# Nanobody variants against a bacterial DUF35 domain-containing protein

The target was a bacterial DUF35 domain-containing protein.

Target sequence: MPARVEIDIPCDVQQVDETGYVWTFLHEARDPRRIIPGAIVVAADEEDPVLARVVSLTERPGGVKVHLEILPGDPLEYAEALKRAHLLPA

Starting nanobody, numbered sequentially along the chain: QLQLVESGGGLVQAGGSMRLSCAASGFSDDDPMGWHRQAPGKQRELVAKIRGGSTSYDDSVKGRFTISRDNTKNTVYLQMNSLKVEDTAVYYCAAAVRRSFSLIYYWGQGTQVTVSS

A model of the two together, with the target as the first chain:
């Protein structure tokens, strides 16, 4: 029985800067409007999903940097819980 | 058509060996595949993963378990040696396919591995 997880933003969990957080560019997001500080998102390192909290968005010459705090837990189990809570696709 | 079907589970004495098979039709060589397990009262955990020629293992099984893939038979294997009672669990074959921002996980039905002391 396949499980489907929507990825909010791709990342590389080894891409960590001086803040100690994983970072990526906002333009990589599926929907940049959903990438706001405090939000819980599903990030993905290729086909390896992780839960993350958006820490900050910082303007830089190459674009807006998004800093992510990697959270513990199984993103697949989290996605299933969210589907139940939204009552979709019920 | 994407399918995962496990086989090879059963009863085994501690210290013994067992090989699990996962028939994996419809997946490409670049799709990551792996084995997870779930012991009674515990959360499902990743045991071993293979993508292309790269493999990785949970620390609890390193040196004892080996994941391998035979693309001519569309089959992924988990060779389990030096089995411990703690390895008792239902073992699931898994694969992931990424399509843009959609990640789709496929799971088999699971096969029971019981290690007796």
């Amino acid at each position: 029985m396949p499980a489907r997880v929507e990825i909010d933003i791709p990342c590389d969990v080894q891409q960590v800067d001086e803040t100690g957080y994983v970072w990526t560019f906002l333009h990589e997001a599926r929907d940049p409007r959903r990438i706001i500080p405090g939000a819980i998102v599903v990030a993905a390192d290729e086909e390896d999903p992780v839960l993350a909290r958006v820490v900050s968005l910082t303007e830089r010459p190459g674009g807006v940097k998004v800093h992510l705090e990697i959270l513990p837990g199984d993103p697949l189990e989290y996605a299933e819980a969210l589907k139940r809570a939204h009552l979709l696709p019920a | 058509q994407l399918q995962l079907v496990e086989s090879g589970g059963g009863l085994v004495q501690a210290g013994g060996s067992m090989r699990l098979s996962c028939a994996a039709s419809g997946f490409s060589d670049d799709d990551p595949m792996g084995w997870h397990r779930q012991a009674p009262g515990k959360q499902r955990e990743l045991v071993a993963k293979i993508r292309g020629g790269s493999t990785s293992y949970d620390d609890s099984v390193k040196g004892r378990f080996t994941i391998s893939r035979d693309n001519t038979k569309n089959t992924v294997y988990l060779q389990m040696n030096s089995l411990k009672v703690e390895d008792t669990a239902v073992y699931y074959c898994a694969a992931a396919v990424r399509r843009s921002f959609s990640l789709i996980y496929y799971w088999g039905q699971g096969t029971q591995v019981t290690v007796s002391s």

All structures and binding outcomes here were computed by a predictive model, and none was measured experimentally.

## 1. R98Y, Y105V, Y106M

In the binder's CDR3, Arg98 and Tyr105 hydrogen-bonded to the target backbone at Glu46 and Glu47, respectively. Tyr105 also touched target Pro49 and Leu76, and Tyr106 touched target Pro2. The candidate ranked lower than the start, which remained the working design. It could not be placed reliably, so its contacts were unknown.

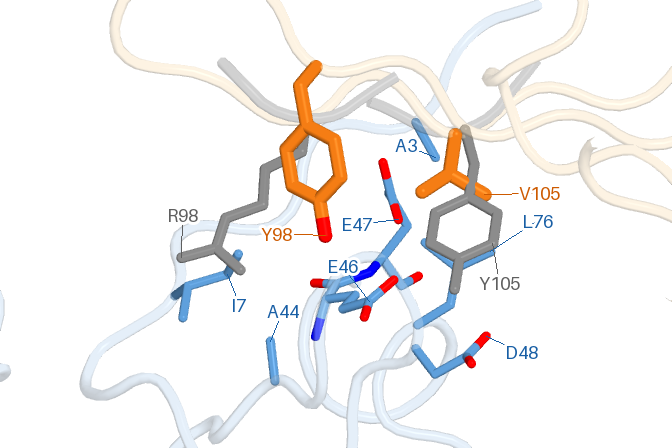
Y105V and R98Y overlaid on the starting pose near target Glu46, Glu47 and Leu76, with old side chains gray, new ones orange and target residues blue. The close-ups each come from a single predicted structure, whose polar contacts are dashed; the text counts only contacts that most of the models share.

## 2. F101N, Y105K, Y106L

Binder Phe101 had no stable partner, whereas Tyr105 and Tyr106 covered target Pro49, Leu76 and Pro2. The predicted effect was negative. No dependable pose emerged, though a charged lysine may have suited that nonpolar surface poorly.

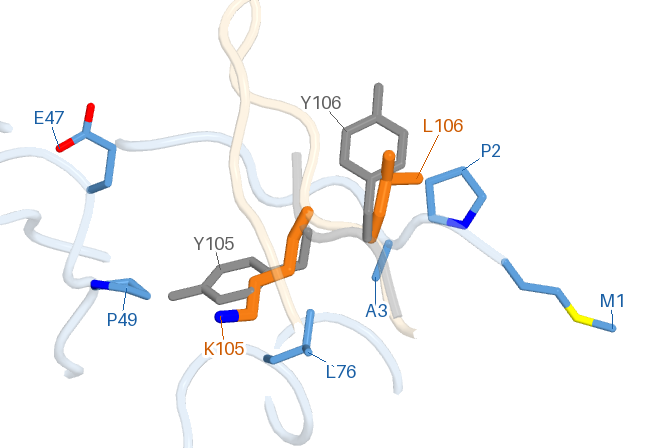
Y105K and Y106L overlaid on the starting pose near target Pro2, Pro49 and Leu76.

## 3. R51K, R98G, L103F

Arg51, in the binder's CDR2, formed a salt bridge with target Glu47. Binder Arg98 bonded to the target's Glu46 backbone, and Leu103 lay against target Ile7 and Glu47. This candidate was predicted to bind worse. Its placement was too uncertain to show why.

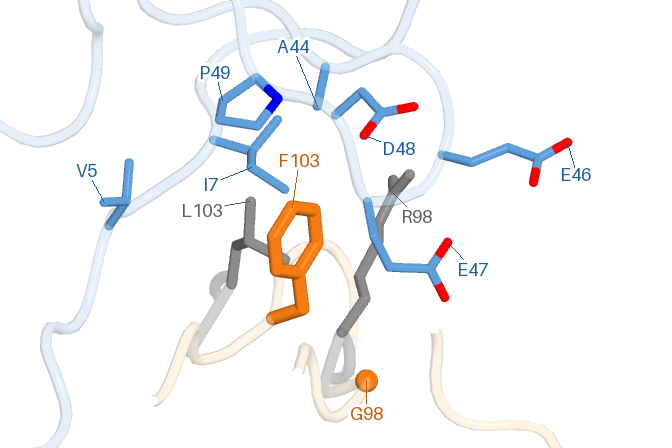
L103F and R98G overlaid on the starting pose near target Ile7, Glu46 and Glu47.

## 4. F101W, L103Y, Y105M

Binder Phe101 lacked a lasting contact, while Leu103 and Tyr105 together met target Ile7, Glu47, Pro49 and Leu76. The modelled interaction got weaker. The new contacts were unresolved, leaving extra bulk at 103 and loss of the ring at 105 as possible causes.

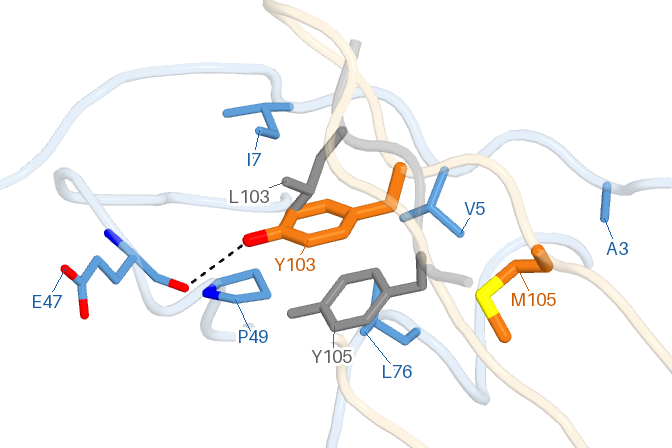
L103Y and Y105M near target Ile7, Pro49 and Leu76.

## 5. R98K, F101L, Y106N

These mutations replaced binder Arg98, which bonded to the target's Glu46 backbone, the unengaged Phe101, and Tyr106, which rested on target Pro2. The candidate ranked far lower and had no reliable pose. Keeping a positive charge at 98 was not enough in this combination.

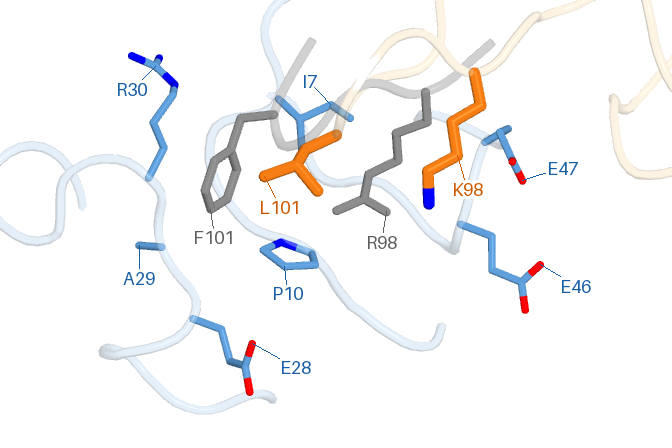
F101L and R98K overlaid on the starting pose near target Pro10, Glu46 and Glu47.

## 6. S102Y, Y105S, Y106L

Binder Ser102 hydrogen-bonded to target Glu6, and the tyrosines at 105 and 106 contacted target Glu47, Pro49, Leu76 and Pro2. The predicted effect was strongly negative. The pose was uncertain, but a small, polar serine at 105 would probably cover little of the nonpolar surface.

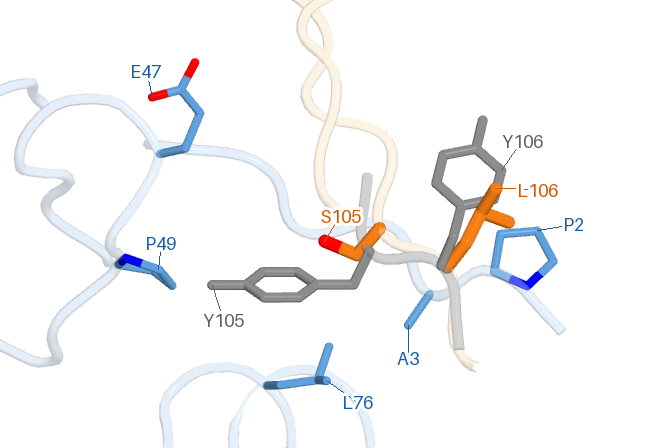
Y105S and Y106L overlaid on the starting pose near target Pro2, Pro49 and Leu76.

## 7. P32N, R51F, I104R

Binder Pro32, in CDR1, touched target Glu47, the salt-bridge partner of binder Arg51. Binder Ile104 leaned on target Arg4. Predicted binding was much worse, with no clear placement. An arginine at 104 may have been repelled by Arg4, although that mutation was not tried alone.

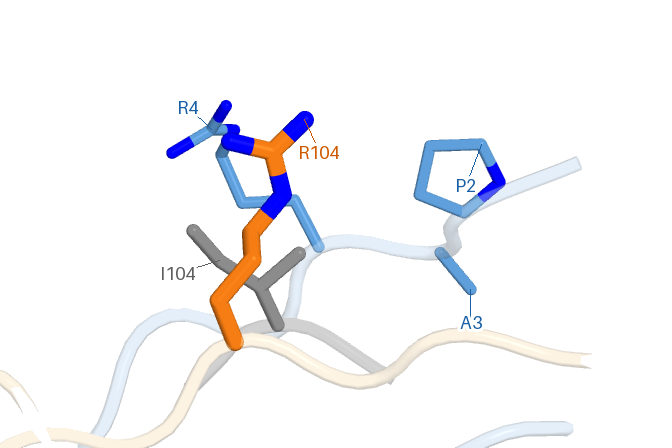
I104R overlaid on the starting pose near target Pro2, Ala3 and Arg4.

## 8. P32T, L103I, Y105E

Binder Pro32, Leu103 and Tyr105 all contacted target Glu47, with Leu103 also reaching target Ile7. The modelled interaction became much weaker. No contacts could be assigned, but a glutamate at 105 plausibly sat badly beside the target's acidic Asp45–Asp48 loop.

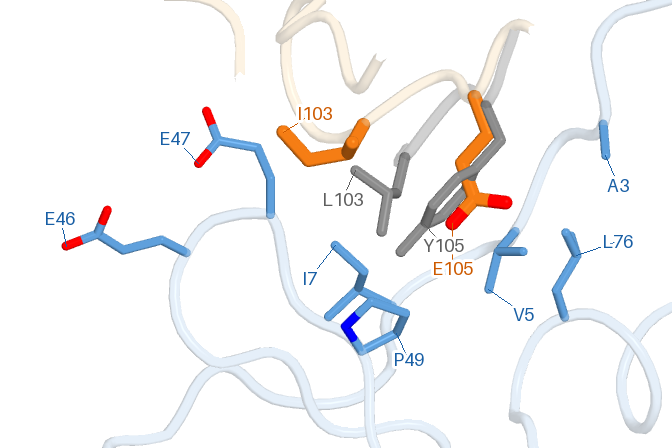
Y105E and L103I overlaid on the starting pose near target Ile7, Glu47 and Leu76.

## 9. P32Y, R98P, Y105S

Binder Pro32 sat against target Glu47, while binder Arg98 and Tyr105 bonded to the backbone of the same acidic loop. This candidate ranked far lower, without a settled pose. Proline cannot donate a hydrogen bond and restricts the backbone, either of which may have contributed at 98.

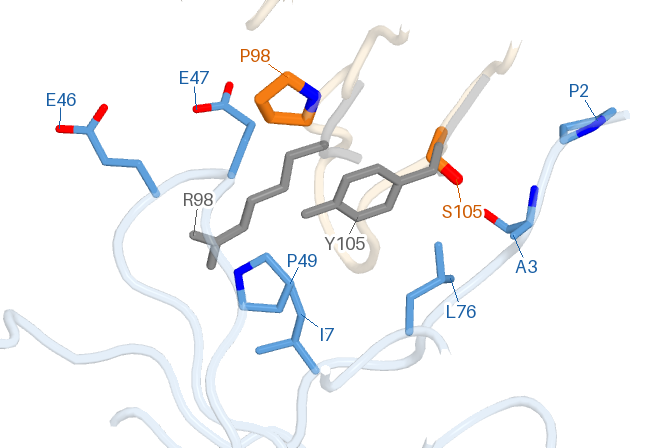
Y105S and R98P overlaid on the starting pose near target Glu46, Glu47 and Pro49.

## 10. R51G, S102T, L103F

Binder Arg51 paired with target Glu47, Ser102 bonded to target Glu6, and Leu103 touched target Ile7 and Glu47. The candidate was predicted to bind much worse. Without a trustworthy pose, the effect of losing the arginine could not be separated from that of enlarging the CDR3 residues.

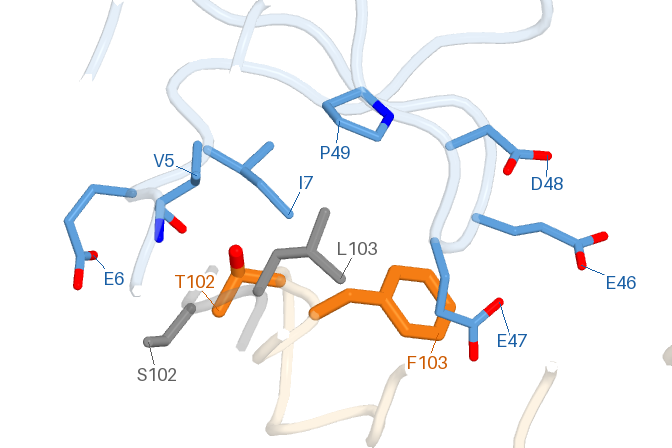
L103F and S102T overlaid on the starting pose near target Glu6, Ile7 and Glu47.

## 11. R98K, S102M, Y105N

Binder Arg98, Ser102 and Tyr105 hydrogen-bonded to target Glu46, Glu6 and Glu47, respectively. The predicted effect was large and negative, and the start remained the working design. The modelled placement was too unsure to explain the result.

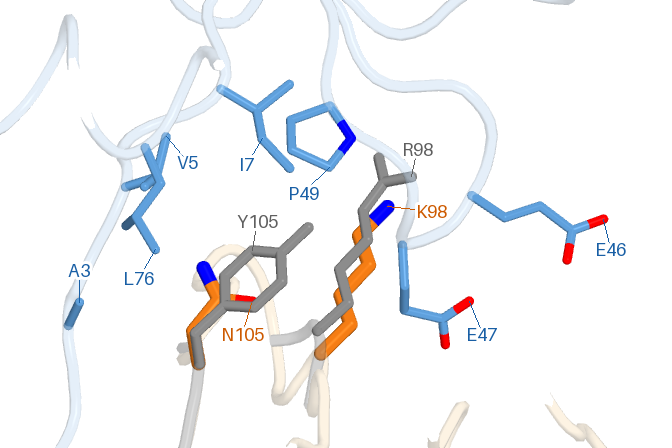
Y105N and R98K overlaid on the starting pose near target Glu46, Glu47 and Leu76.

## 12. L103I, I104D, Y105H

Binder Leu103 touched target Ile7 and Glu47, and Ile104 lay against target Arg4. Binder Tyr105 bonded to the Glu47 backbone and met target Pro49 and Leu76. The candidate ranked far higher and became the working design.

Asp104 formed a salt bridge with Arg4 and touched target Pro2. On either side, Ile103 and His105 made backbone-to-backbone hydrogen bonds with target Val5 and Ala3. Ile103 also contacted target Ile7, Glu47 and Pro49, and His105 rested on Val5. Binder Ser102 lost its bond to target Glu6, and framework Trp107 left Leu76. The gain probably came from CDR3 pairing along the target's strand with a complementary charge opposite Arg4, although no mutation was isolated.

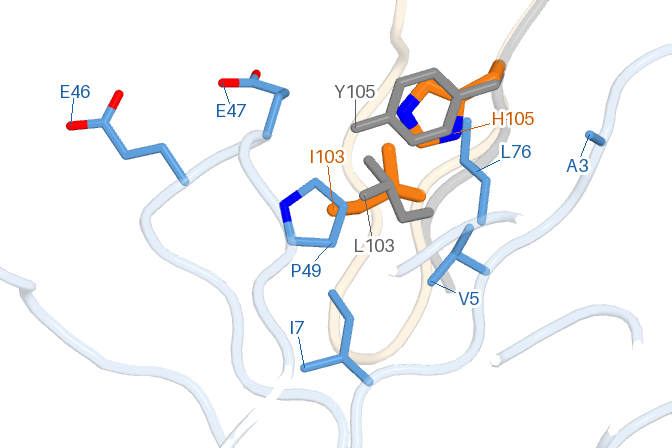
L103I and Y105H near target Ala3, Val5, Ile7 and Pro49.

## 13. K49R, R51P, R99G

In the new working design, Lys49 formed a salt bridge with target Asp48, and Arg51 did so with target Glu46 and Glu47. Binder Arg99 sat near the like-charged target Arg4. The modelled interaction got weaker.

Arg49 kept its bridge and Gly99 removed the close like charge, but Pro51 only grazed Glu47. Binder Ala96 and Arg98 also lost packing against the acidic loop. A looser hold on that loop may have outweighed any relief of repulsion.

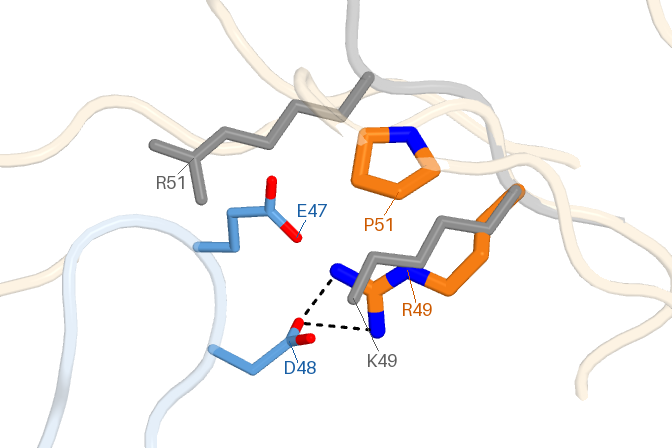
R51P and K49R near target Glu47 and Asp48, with the old binder overlaid on the new pose.

## 14. S100R, S102Y, H105Y

Binder Ser100 had no lasting contact, and Ser102 touched target Arg4 and Glu6. Binder His105 bonded to target Ala3 and rested on target Val5. This candidate was predicted to bind better, and all its mutations were carried into the working design.

Arg100 reached target Pro10 and formed a salt bridge with target Glu28, while Tyr102 lay against Arg4. Tyr105 kept the histidine's contacts and added target Leu76. Binder Arg51 exchanged its salt bridges for a bond to the target's Glu46 backbone. The new charge pair and broader nonpolar contact likely shared the credit.

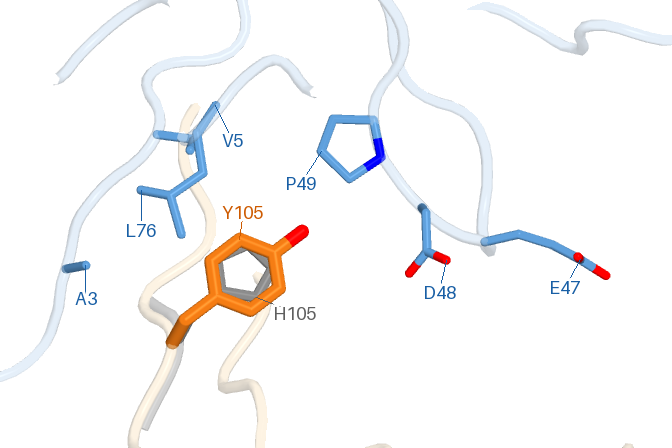
H105Y near target Ala3, Val5 and Leu76.

## 15. P32S, Y102S, Y105F

Binder Pro32 no longer had a stable partner. Tyr102 touched target Arg4, and Tyr105 engaged target Ala3, Val5 and Leu76. The predicted effect was negative.

The pose shifted, with Ser32 bonding to target Asp74 and Phe105 additionally reaching target Pro75 and Leu82. However, binder Arg51 and Arg98 lost bonds to the acidic loop's backbone, Arg100 left target Pro10, and binder Arg99 approached Arg4. These costs apparently exceeded the value of the added contacts.

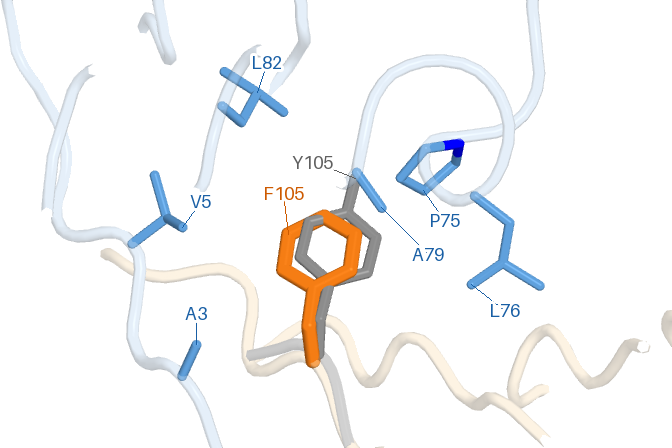
Y105F near target Val5, Pro75, Leu76 and Leu82, with the old binder overlaid on the new pose.

## 16. F101Y, Y102W, Y106R

In the working design, Phe101 paired its backbone with target Ile7 and nestled against target Pro10, Ala29 and Arg30. Binder Tyr102 and Tyr106 touched target Arg4 and Pro2, respectively. The candidate ranked far lower.

Those contacts persisted, Tyr101 added a bond to the target's Glu28 backbone, and binder Asp104 lost touch with Pro2. Such small changes did not explain so large a drop.

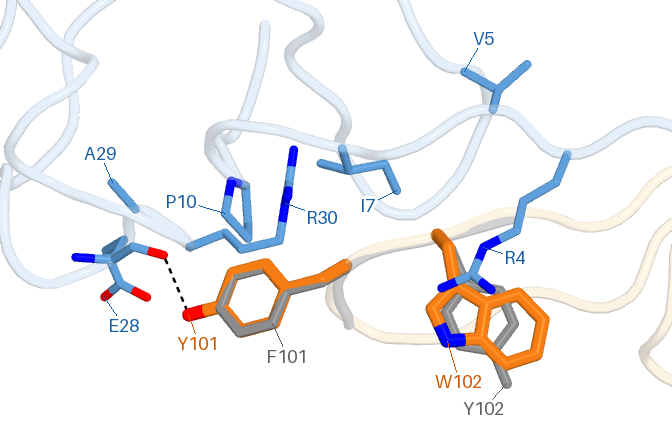
F101Y and Y102W near target Arg4, Pro10, Glu28 and Arg30.

## 17. R51H, F101M, Y102R

Binder Arg51 bonded to the target's Glu46 backbone, Phe101 covered target Pro10, Ala29 and Arg30, and Tyr102 met target Arg4. The modelled interaction got much weaker.

His51 merely brushed the acidic loop. Met101 kept the backbone bond to target Ile7 but lost Pro10 and Ala29, and Arg102 put a positive charge beside Arg4. Binder Arg100 also lost its bridge to target Glu28. Repulsion and reduced packing probably both contributed.

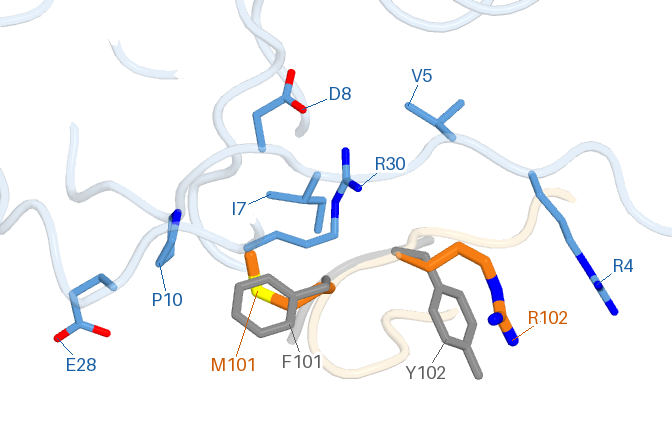
F101M and Y102R near target Arg4, Ile7, Pro10 and Arg30.

## 18. R99G, Y102S, Y105H

Binder Arg99 scarcely reached target Ile7, while Tyr102 lay on target Arg4 and Tyr105 engaged target Ala3, Val5 and Leu76. The candidate was predicted to bind much worse.

Ser102 still touched Arg4, and His105 retained Ala3 and Leu76 but not Val5. Binder Arg100 lost contact with target Pro10. These changes explained the drop only partly; smaller side chains and a loop made more flexible by glycine may have added to it.

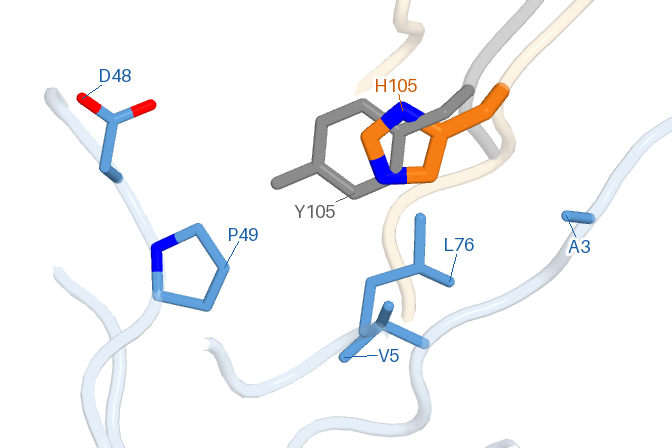
Y105H near target Ala3, Val5 and Leu76.

## Final design and target preferences

Candidate 14 was the best overall, differing from the start by S100R, S102Y, L103I and I104D, with tyrosine restored at 105. It ranked far higher than the start, and its interface was predicted with moderate confidence.

Final sequence: QLQLVESGGGLVQAGGSMRLSCAASGFSDDDPMGWHRQAPGKQRELVAKIRGGSTSYDDSVKGRFTISRDNTKNTVYLQMNSLKVEDTAVYYCAAAVRRRFYIDYYWGQGTQVTVSS

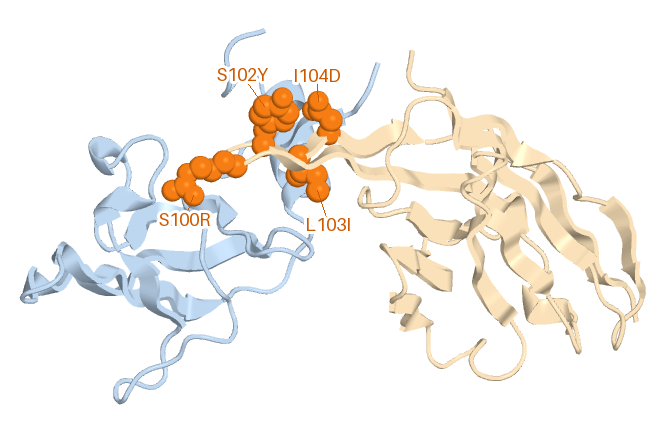
The final complex, with the target pale blue, the binder pale orange and side chains that differ from the start as orange spheres.

The predictions favored a CDR3 running along the target's N-terminal strand, with the backbones of binder residues 101, 103 and 105 bonded to target Ile7, Val5 and Ala3. The preferred side chains were phenylalanine at 101 against target Pro10, Ala29 and Arg30, a branched nonpolar isoleucine at 103 against target Pro49, and tyrosine at 105 over target Val5 and Leu76. Tyrosines at 102 and 106 covered target Arg4 and Pro2.

They also favored locally matched charges: an acid at binder position 104 for target Arg4, arginine at 100 for target Glu28, and binder Lys49, Arg51 and Arg98 facing the acidic loop.

The changes to avoid, judged by the lower-ranked candidates, were positive charges at 102 or 104, nonaromatic residues at 105 or 106, and replacement of binder Arg51, Arg98 or Phe101. Because every candidate combined mutations, these preferences for individual positions remained inferences.